Designing a nanobody against a fungal glutaredoxin-like protein

The target is a glutaredoxin-like protein from Fungi incertae sedis: MAFRSARHVVTLFTKAGQCSLCDEAKHALLRLRKQVDFELKEVDILERENAEFRRLYQYDIPVIHVNGKPAQKHRVVEEKLYRLLTQS

The starting nanobody, numbered sequentially along its chain, is: QVQLQESGGGLVQAGGSLRLTCALSERRSIYTQLGWFRQPPGKEREFVASLIVIVGRTHYTDSVKGRFTISRDNAENTLYLQMNSLKTEDTAVYYCAAQVLLLDGDPETAEYWGQGTQVTVSS

A model of the two together, with the target as the first chain:
């Protein structure tokens, strides 16, 4: 039995300050959003409320979740993410 | 180990309200999604509502939209389902469910389920 979402939510975990890999990941997601509809949310792991994800992801940033599930880390592989977002 | 315990079920008149509560036993776990499902008499378990924890995004099945509200109290590690304007077709066993991030090896998730609480809506 699966949790259900009418529209995919893609979460990009980042940290404050200079992060060229995070910038590249965001650009890739914006390119992908031209091809497949989804909501993009950015989560700054350095914010106090995100301490659990800072502990988990601080060495893996950028990290990508789809509908709350871990999907990719370090970079966006657009073809793989496209397939995940379009599978029924 | 994550254990989920529902409470708040019971008998209610149509048009009434109930609030279901789900206690999540493990505070150290990272919950990625939380949700409510129900099993009407003689039917399969069906999705009711969900919450993507980190971003606060909620989703509802069409038949309950506008009447049910899922919410979380992070301090008490508790999930709620506020059910308003109840109808006889809302009669079911309601289950809470949690999706938990596994920290061993590659990031994966596991799903845990409560044992259910009966909600009966009379006309």
């Amino acid at each position: 039995m699966a949790f259900r979402s009418a529209r995919h939510v893609v979460t990009l975990f980042t940290k404050a300050g200079q992060c060229s890999l995070c910038d590249e990941a965001k650009h890739a997601l914006l390119r992908l959003r031209k091809q497949v509809d989804f909501e993009l949310k950015e989560v700054d792991i350095l914010e106090r409320e995100n301490a659990e994800f800072r502990r988990l992801y601080q060495y893996d940033i950028p990290v990508i979740h789809v509908n709350g599930k871990p999907a990719q880390k370090h970079r966006v592989v657009e073809e793989k993410l496209y397939r995940l977002l379009t599978q029924s | 180990q994550v254990q989920l315990q529902e409470s708040g079920g019971g008998l209610v008149q149509a048009g009434g309200s109930l609030r279901l509560t789900c206690a999540l036993s493990e505070r150290r776990s990272i919950y990625t999604q939380l949700g409510w499902f129900r099993q009407p008499p003689g039917k399969e378990r069906e999705f009711v509502a969900s919450l993507i924890v980190i971003v606060g995004r909620t989703h509802y099945t069409d038949s309950v939209k506008g009447r049910f509200t899922i919410s979380r109290d992070n301090a008490e590690n508790t999930l709620y389902l506020q059910m308003n304007s109840l109808k006889t077709e809302d009669t079911a066993v309601y289950y809470c469910a949690a999706q938990v991030l596994l920290l061993d090896g590659d990031p994966e998730t596991a799903e845990y389920w409560g044992q259910g609480t009966q909600v009966t809506v009379s006309s």

All structures here, and all verdicts on whether binding improves, worsens or holds, are computed rather than measured.

What happens when the nanobody takes I52L+L101I, in CDR2 and CDR3? Predicted affinity stays about the same, and the starting design remains the parent sequence. Position 52 still lies against target V9 and N67, and position 101 against target L56 and P70. Both replacements keep size and hydrophobicity, which may explain why these contacts survive while a few others rearrange.

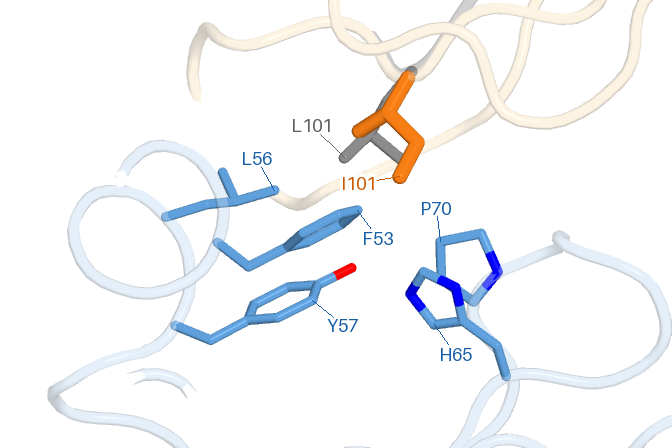
L101I near target L56 and P70, with the old side chain gray, the new one orange and target residues blue. Dashes in these pictures mark polar contacts in a single prediction; the discussion ignores those that don't recur across predictions.

Can CDR2 accommodate S50Y? Predicted affinity falls sharply. The binder's small serine rests on target F3 and hydrogen-bonds to the backbone of R4, whereas the tyrosine candidate cannot be placed reliably. The ring probably needs more room than this site offers.

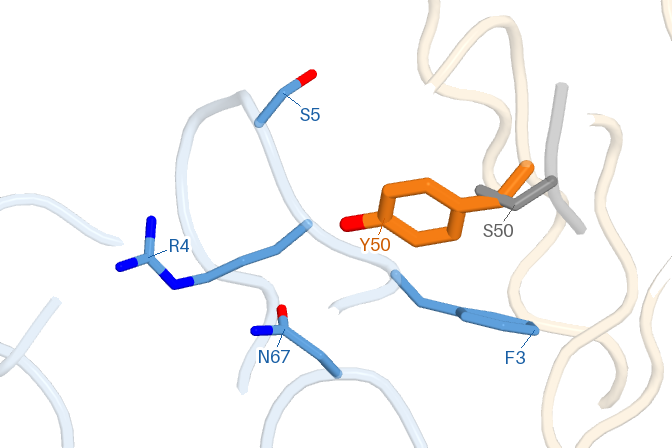
S50Y beside target F3, R4 and S5.

What about Q33K+S50I, in CDR1 and CDR2? This is a large predicted loss, with no dependable binding arrangement. Both original residues contact target F3, and they hydrogen-bond to the target backbone at N67 and R4, respectively. Added charge or bulk could disturb this cluster, but the two effects cannot be separated.

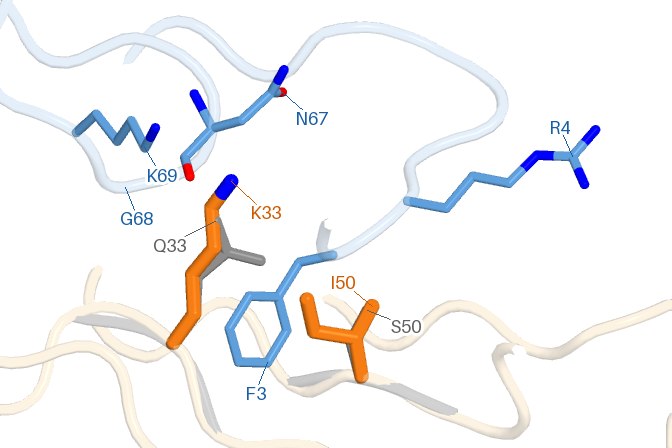
Q33K+S50I laid onto the parent pose, near target F3, R4 and N67.

How does Q99G in CDR3 fare? The candidate is expected to be a much weaker binder. Binder Q99 lies against target F3 and K69, and with glycine the model finds no convincing fit. Removing the side chain likely leaves a gap and may loosen the loop.

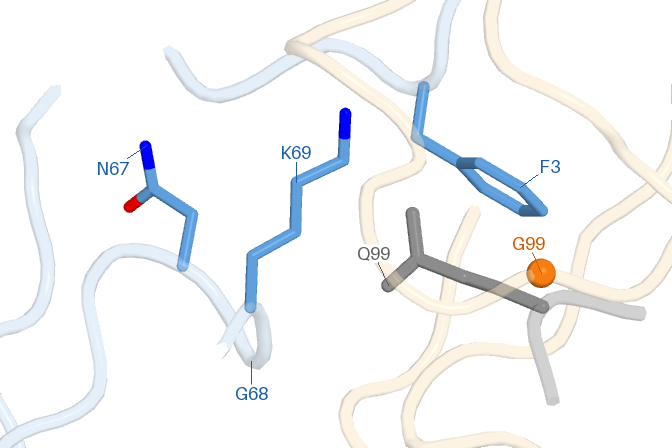
Q99G laid onto the parent pose, near target F3 and K69.

What does G35R do at the end of CDR1? Predicted affinity is far lower. The binder's glycine only grazes target F3, yet arginine leaves the binding position uncertain. A residue with little contact may matter for the space it leaves free.

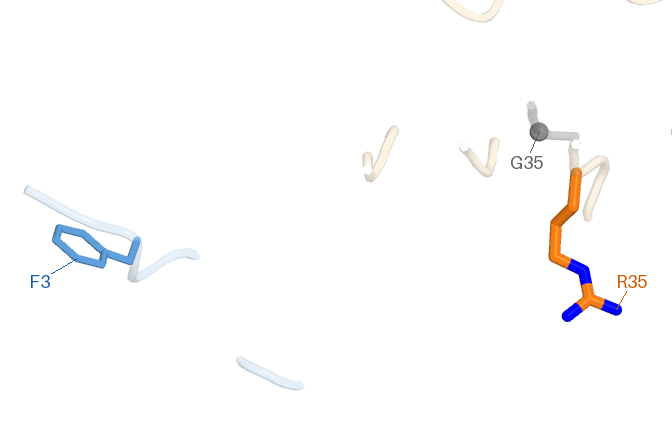
G35R beside target F3.

How does R57T+L101I, in CDR2 and CDR3, compare? Predicted affinity rises, and this candidate becomes the parent sequence. Binder R57 forms a salt bridge with target E39 but sits near the positive K41, while the neutral threonine rests on target V9. Binder I101 keeps target L56 and P70, although binder L103 draws away from L56. Relief of charge repulsion may contribute, but neither replacement is tested alone here.

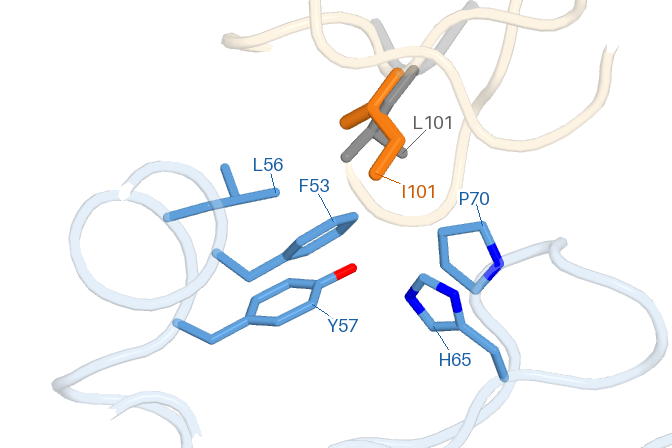
L101I among target L56, Y57 and P70.

What follows from I54P+D106G+T109V, one replacement in CDR2 and two in CDR3? The result is a predicted gain, and all three join the parent sequence. Proline keeps isoleucine's contacts with target F13, V43 and F53. Position 106 goes from brushing target K73 to brushing P70, position 109 moves from target P70 to K69, and binder V55 picks up target T11. Proline might steady CDR2 over a hydrophobic patch, though the credit belongs to the set.

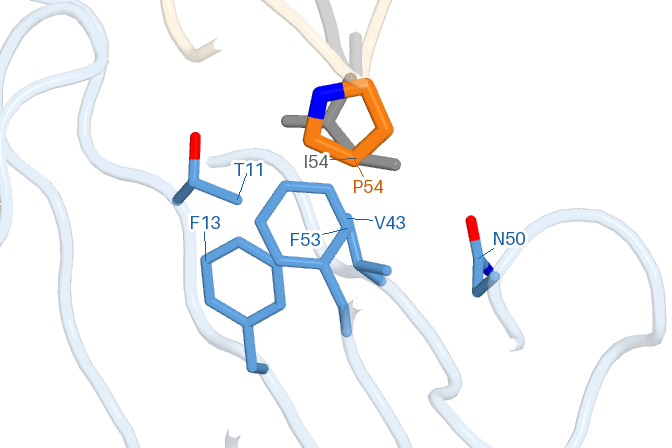
I54P facing target F13, V43 and F53.

How does CDR1 respond to I30M+L34H? Predicted affinity drops steeply, and no trustworthy pose emerges. In the parent sequence, I30 meets target E52, F53 and L56, while L34 hardly reaches target F3. Methionine may fit that helix less well, or the polar histidine may unsettle the nanobody's own packing.

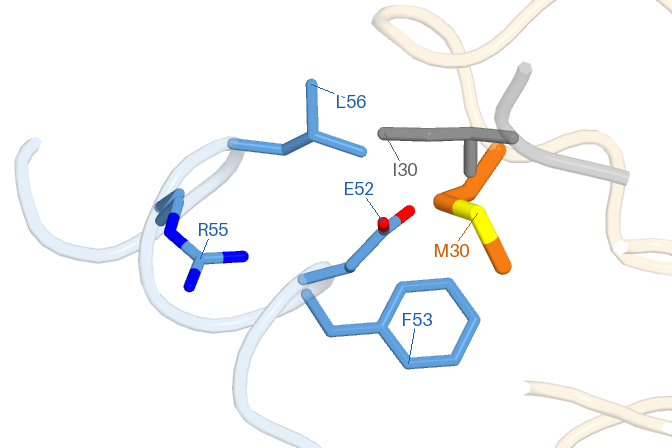
I30M beside target E52, F53 and L56.

What is the effect of T57W+Q99R, in CDR2 and CDR3? A much weaker binder is expected. Binder T57 and Q99 rest on target V9 and F3, respectively, and with their larger replacements the complex is poorly defined. Crowding at either site, or positive charge near target K69, could be responsible.

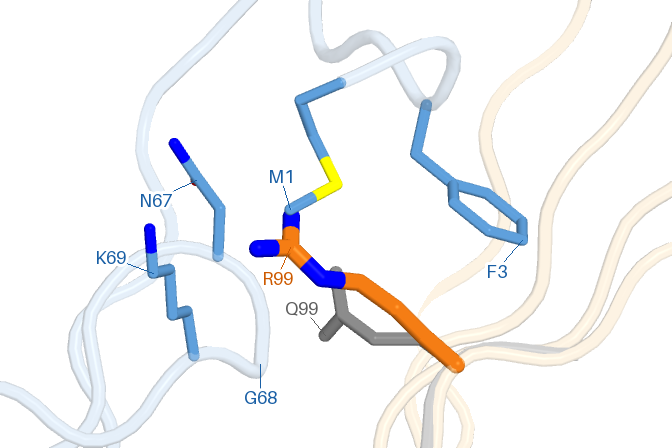
Q99R laid onto the parent pose, near target F3 and K69.

What if I101L restores the original CDR3 leucine? Predicted affinity is much lower. The binder's isoleucine sits on target P70, while the leucine candidate has no reliable placement. Leucine does contact P70 in the starting design, so the preference for isoleucine's branching seems to depend on the replacements made since.

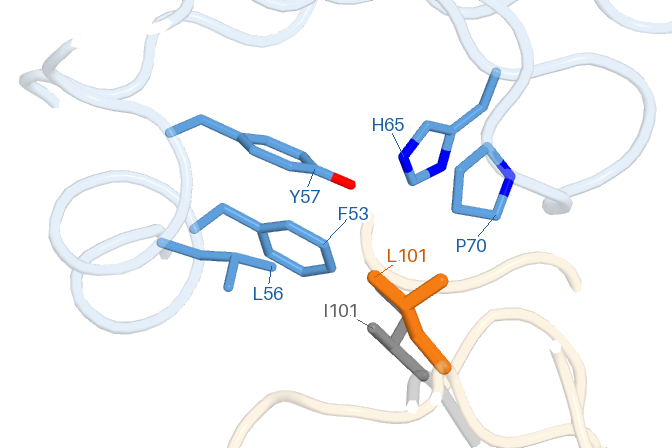
I101L laid onto the parent pose, near target L56 and P70.

Does Y31S in CDR1 make a difference? It brings a large predicted loss. Binder Y31 only skims target F53, yet serine leaves the pose in doubt. Contacts with the target do not explain an effect this large.

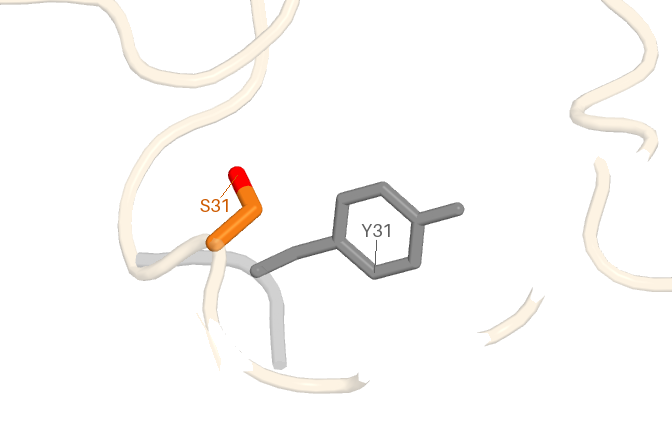
Y31S laid onto the parent pose, with no target residue close enough to draw.

How does I52L+T57A play out in CDR2? Predicted affinity falls a long way, and the candidate cannot be positioned with confidence. Binder I52 and T57 both meet target V9, and I52 also meets target N67. Reshaping one while shortening the other may weaken this shared patch, although I52L was tolerated in an earlier pairing.

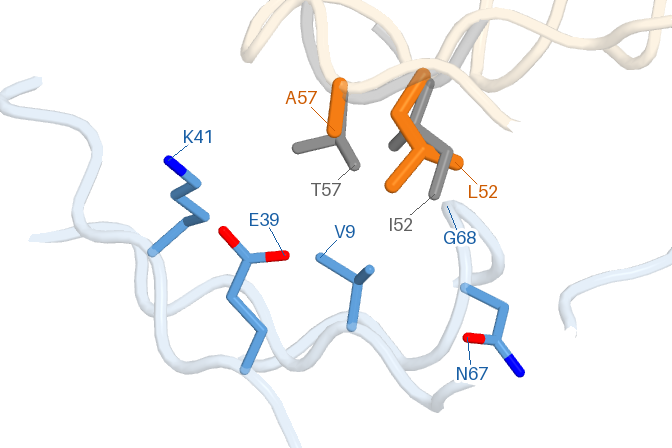
I52L+T57A laid onto the parent pose, near target V9 and N67.

What does Y31I do in CDR1? This candidate is expected to be a stronger binder and becomes the parent sequence. Like tyrosine, isoleucine scarcely reaches target F53. Elsewhere, binder T32 gains a hydrogen bond to the backbone of target G68, binder V109 moves from target K69 to P70, and binder V55 leaves target T11. The benefit appears indirect: hydrophobic bulk at 31 may support the loop, with isoleucine fitting better than tyrosine and serine supplying too little.

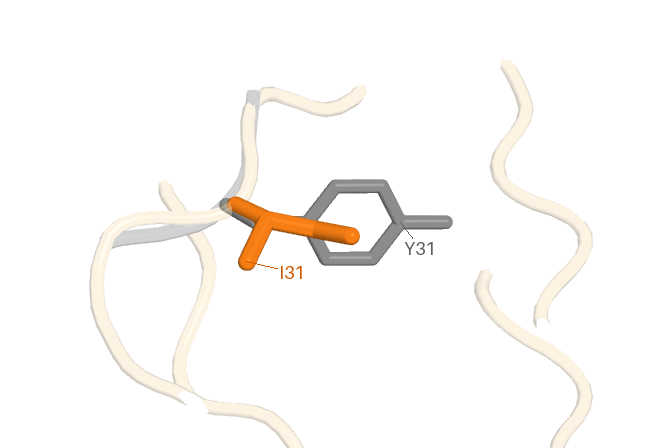
Y31I, with no target residue close enough to draw.

Where does G35R+L103M, in CDR1 and CDR3, lead? Predicted affinity is far lower. Binder G35 and L103 lightly touch target F3 and L56, respectively, but neither replacement holds a consistent contact. The nanobody shifts, its Q33 and F37 leave target F3, and its H59 loses the hydrogen bond to target S5. Arginine is the likelier cause, given its earlier result alone.

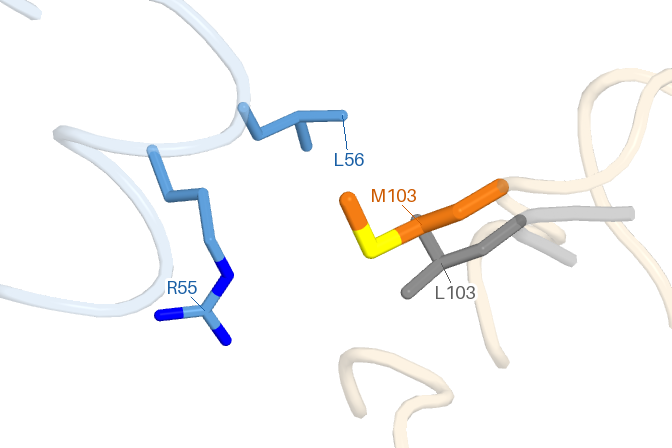
L103M near target R55 and L56.

What happens with V53T+P54K in CDR2? The predicted loss is large. Binder V53 grazes target F53, and binder P54 covers target F13, V43 and F53, whereas neither new residue settles on the target. The pose moves, and binder Q99 loses target K69. A charged lysine probably suits this hydrophobic patch poorly, though threonine may contribute.

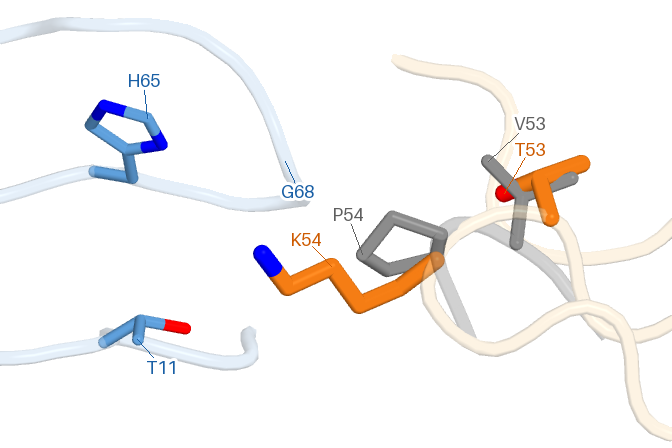
V53T+P54K near target T11, H65 and G68, with the parent binder laid onto the new pose.

How does V55W+H59F, also in CDR2, compare? Predicted affinity falls sharply. Tryptophan keeps target K41 and adds V43 and E42, including a hydrogen bond to the E42 backbone. Phenylalanine keeps target S5 and reaches V9, but cannot make histidine's hydrogen bond to S5. Binder P54 also loses target F13, so the added contacts may be worth less than those given up.

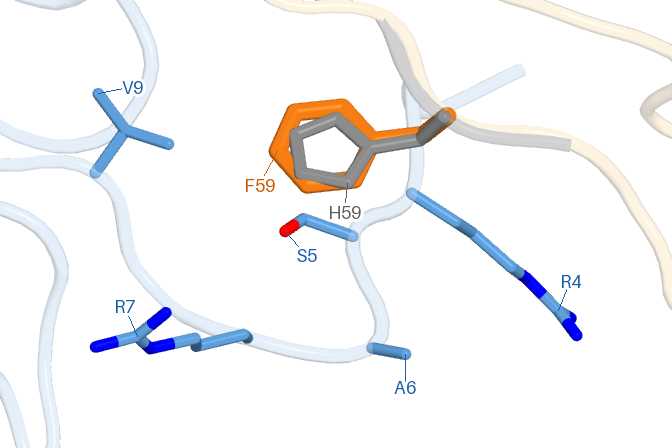
H59F beside target S5 and V9.

What comes of T57Y+V109T, in CDR2 and CDR3? Predicted affinity is essentially unchanged, and the parent sequence stays. Tyrosine keeps threonine's contact with target V9 and extends to E39, while position 109 remains on target P70. Both positions seem to allow some variety, unless opposing effects cancel.

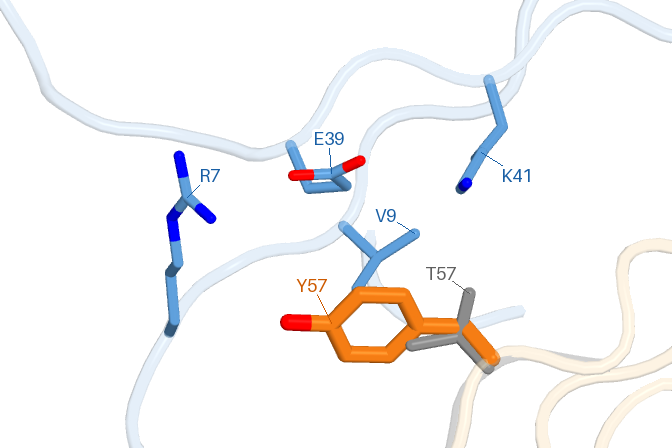
T57Y near target V9, E39 and K41.

The best design overall carries Y31I+I54P+R57T+L101I+D106G+T109V. Its interface is modelled with confidence, and its predicted affinity is far higher than that of the starting nanobody.

Its sequence is: QVQLQESGGGLVQAGGSLRLTCALSERRSIITQLGWFRQPPGKEREFVASLIVPVGTTHYTDSVKGRFTISRDNAENTLYLQMNSLKTEDTAVYYCAAQVILLDGGPEVAEYWGQGTQVTVSS

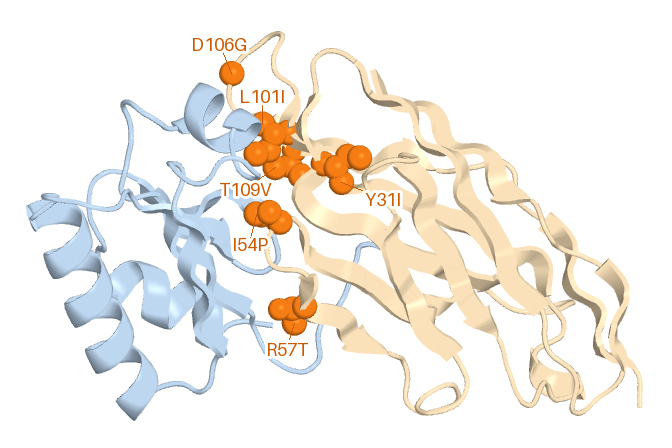
The final complex, with the target pale blue, the binder pale orange and side chains that differ from the start as orange spheres.

The predictions favor a close fit around target F3, supplied by binder Q33, F37, S50, Q99 and E111. They favor keeping binder positions 35 and 50 small and retaining glutamine at 99. Polar contacts accompany this packing, with binder T32 and Q33 hydrogen-bonding to the target backbone at G68 and N67, and binder H59 to target S5.

Elsewhere, the favored binder side chains are mostly compact and hydrophobic: I30 on the target helix around F53, I52 on target V9, P54 on target F13, V43 and F53, and I101 on target L56 and P70. Isoleucine is also preferred at binder position 31 despite its minimal contact, and uncharged threonine or tyrosine appears acceptable at 57 in the combinations tried. The predictions argue against crowding target F3, bringing charge to the patch around target F13, putting serine at binder position 31, or installing aromatic rings together at binder positions 55 and 59.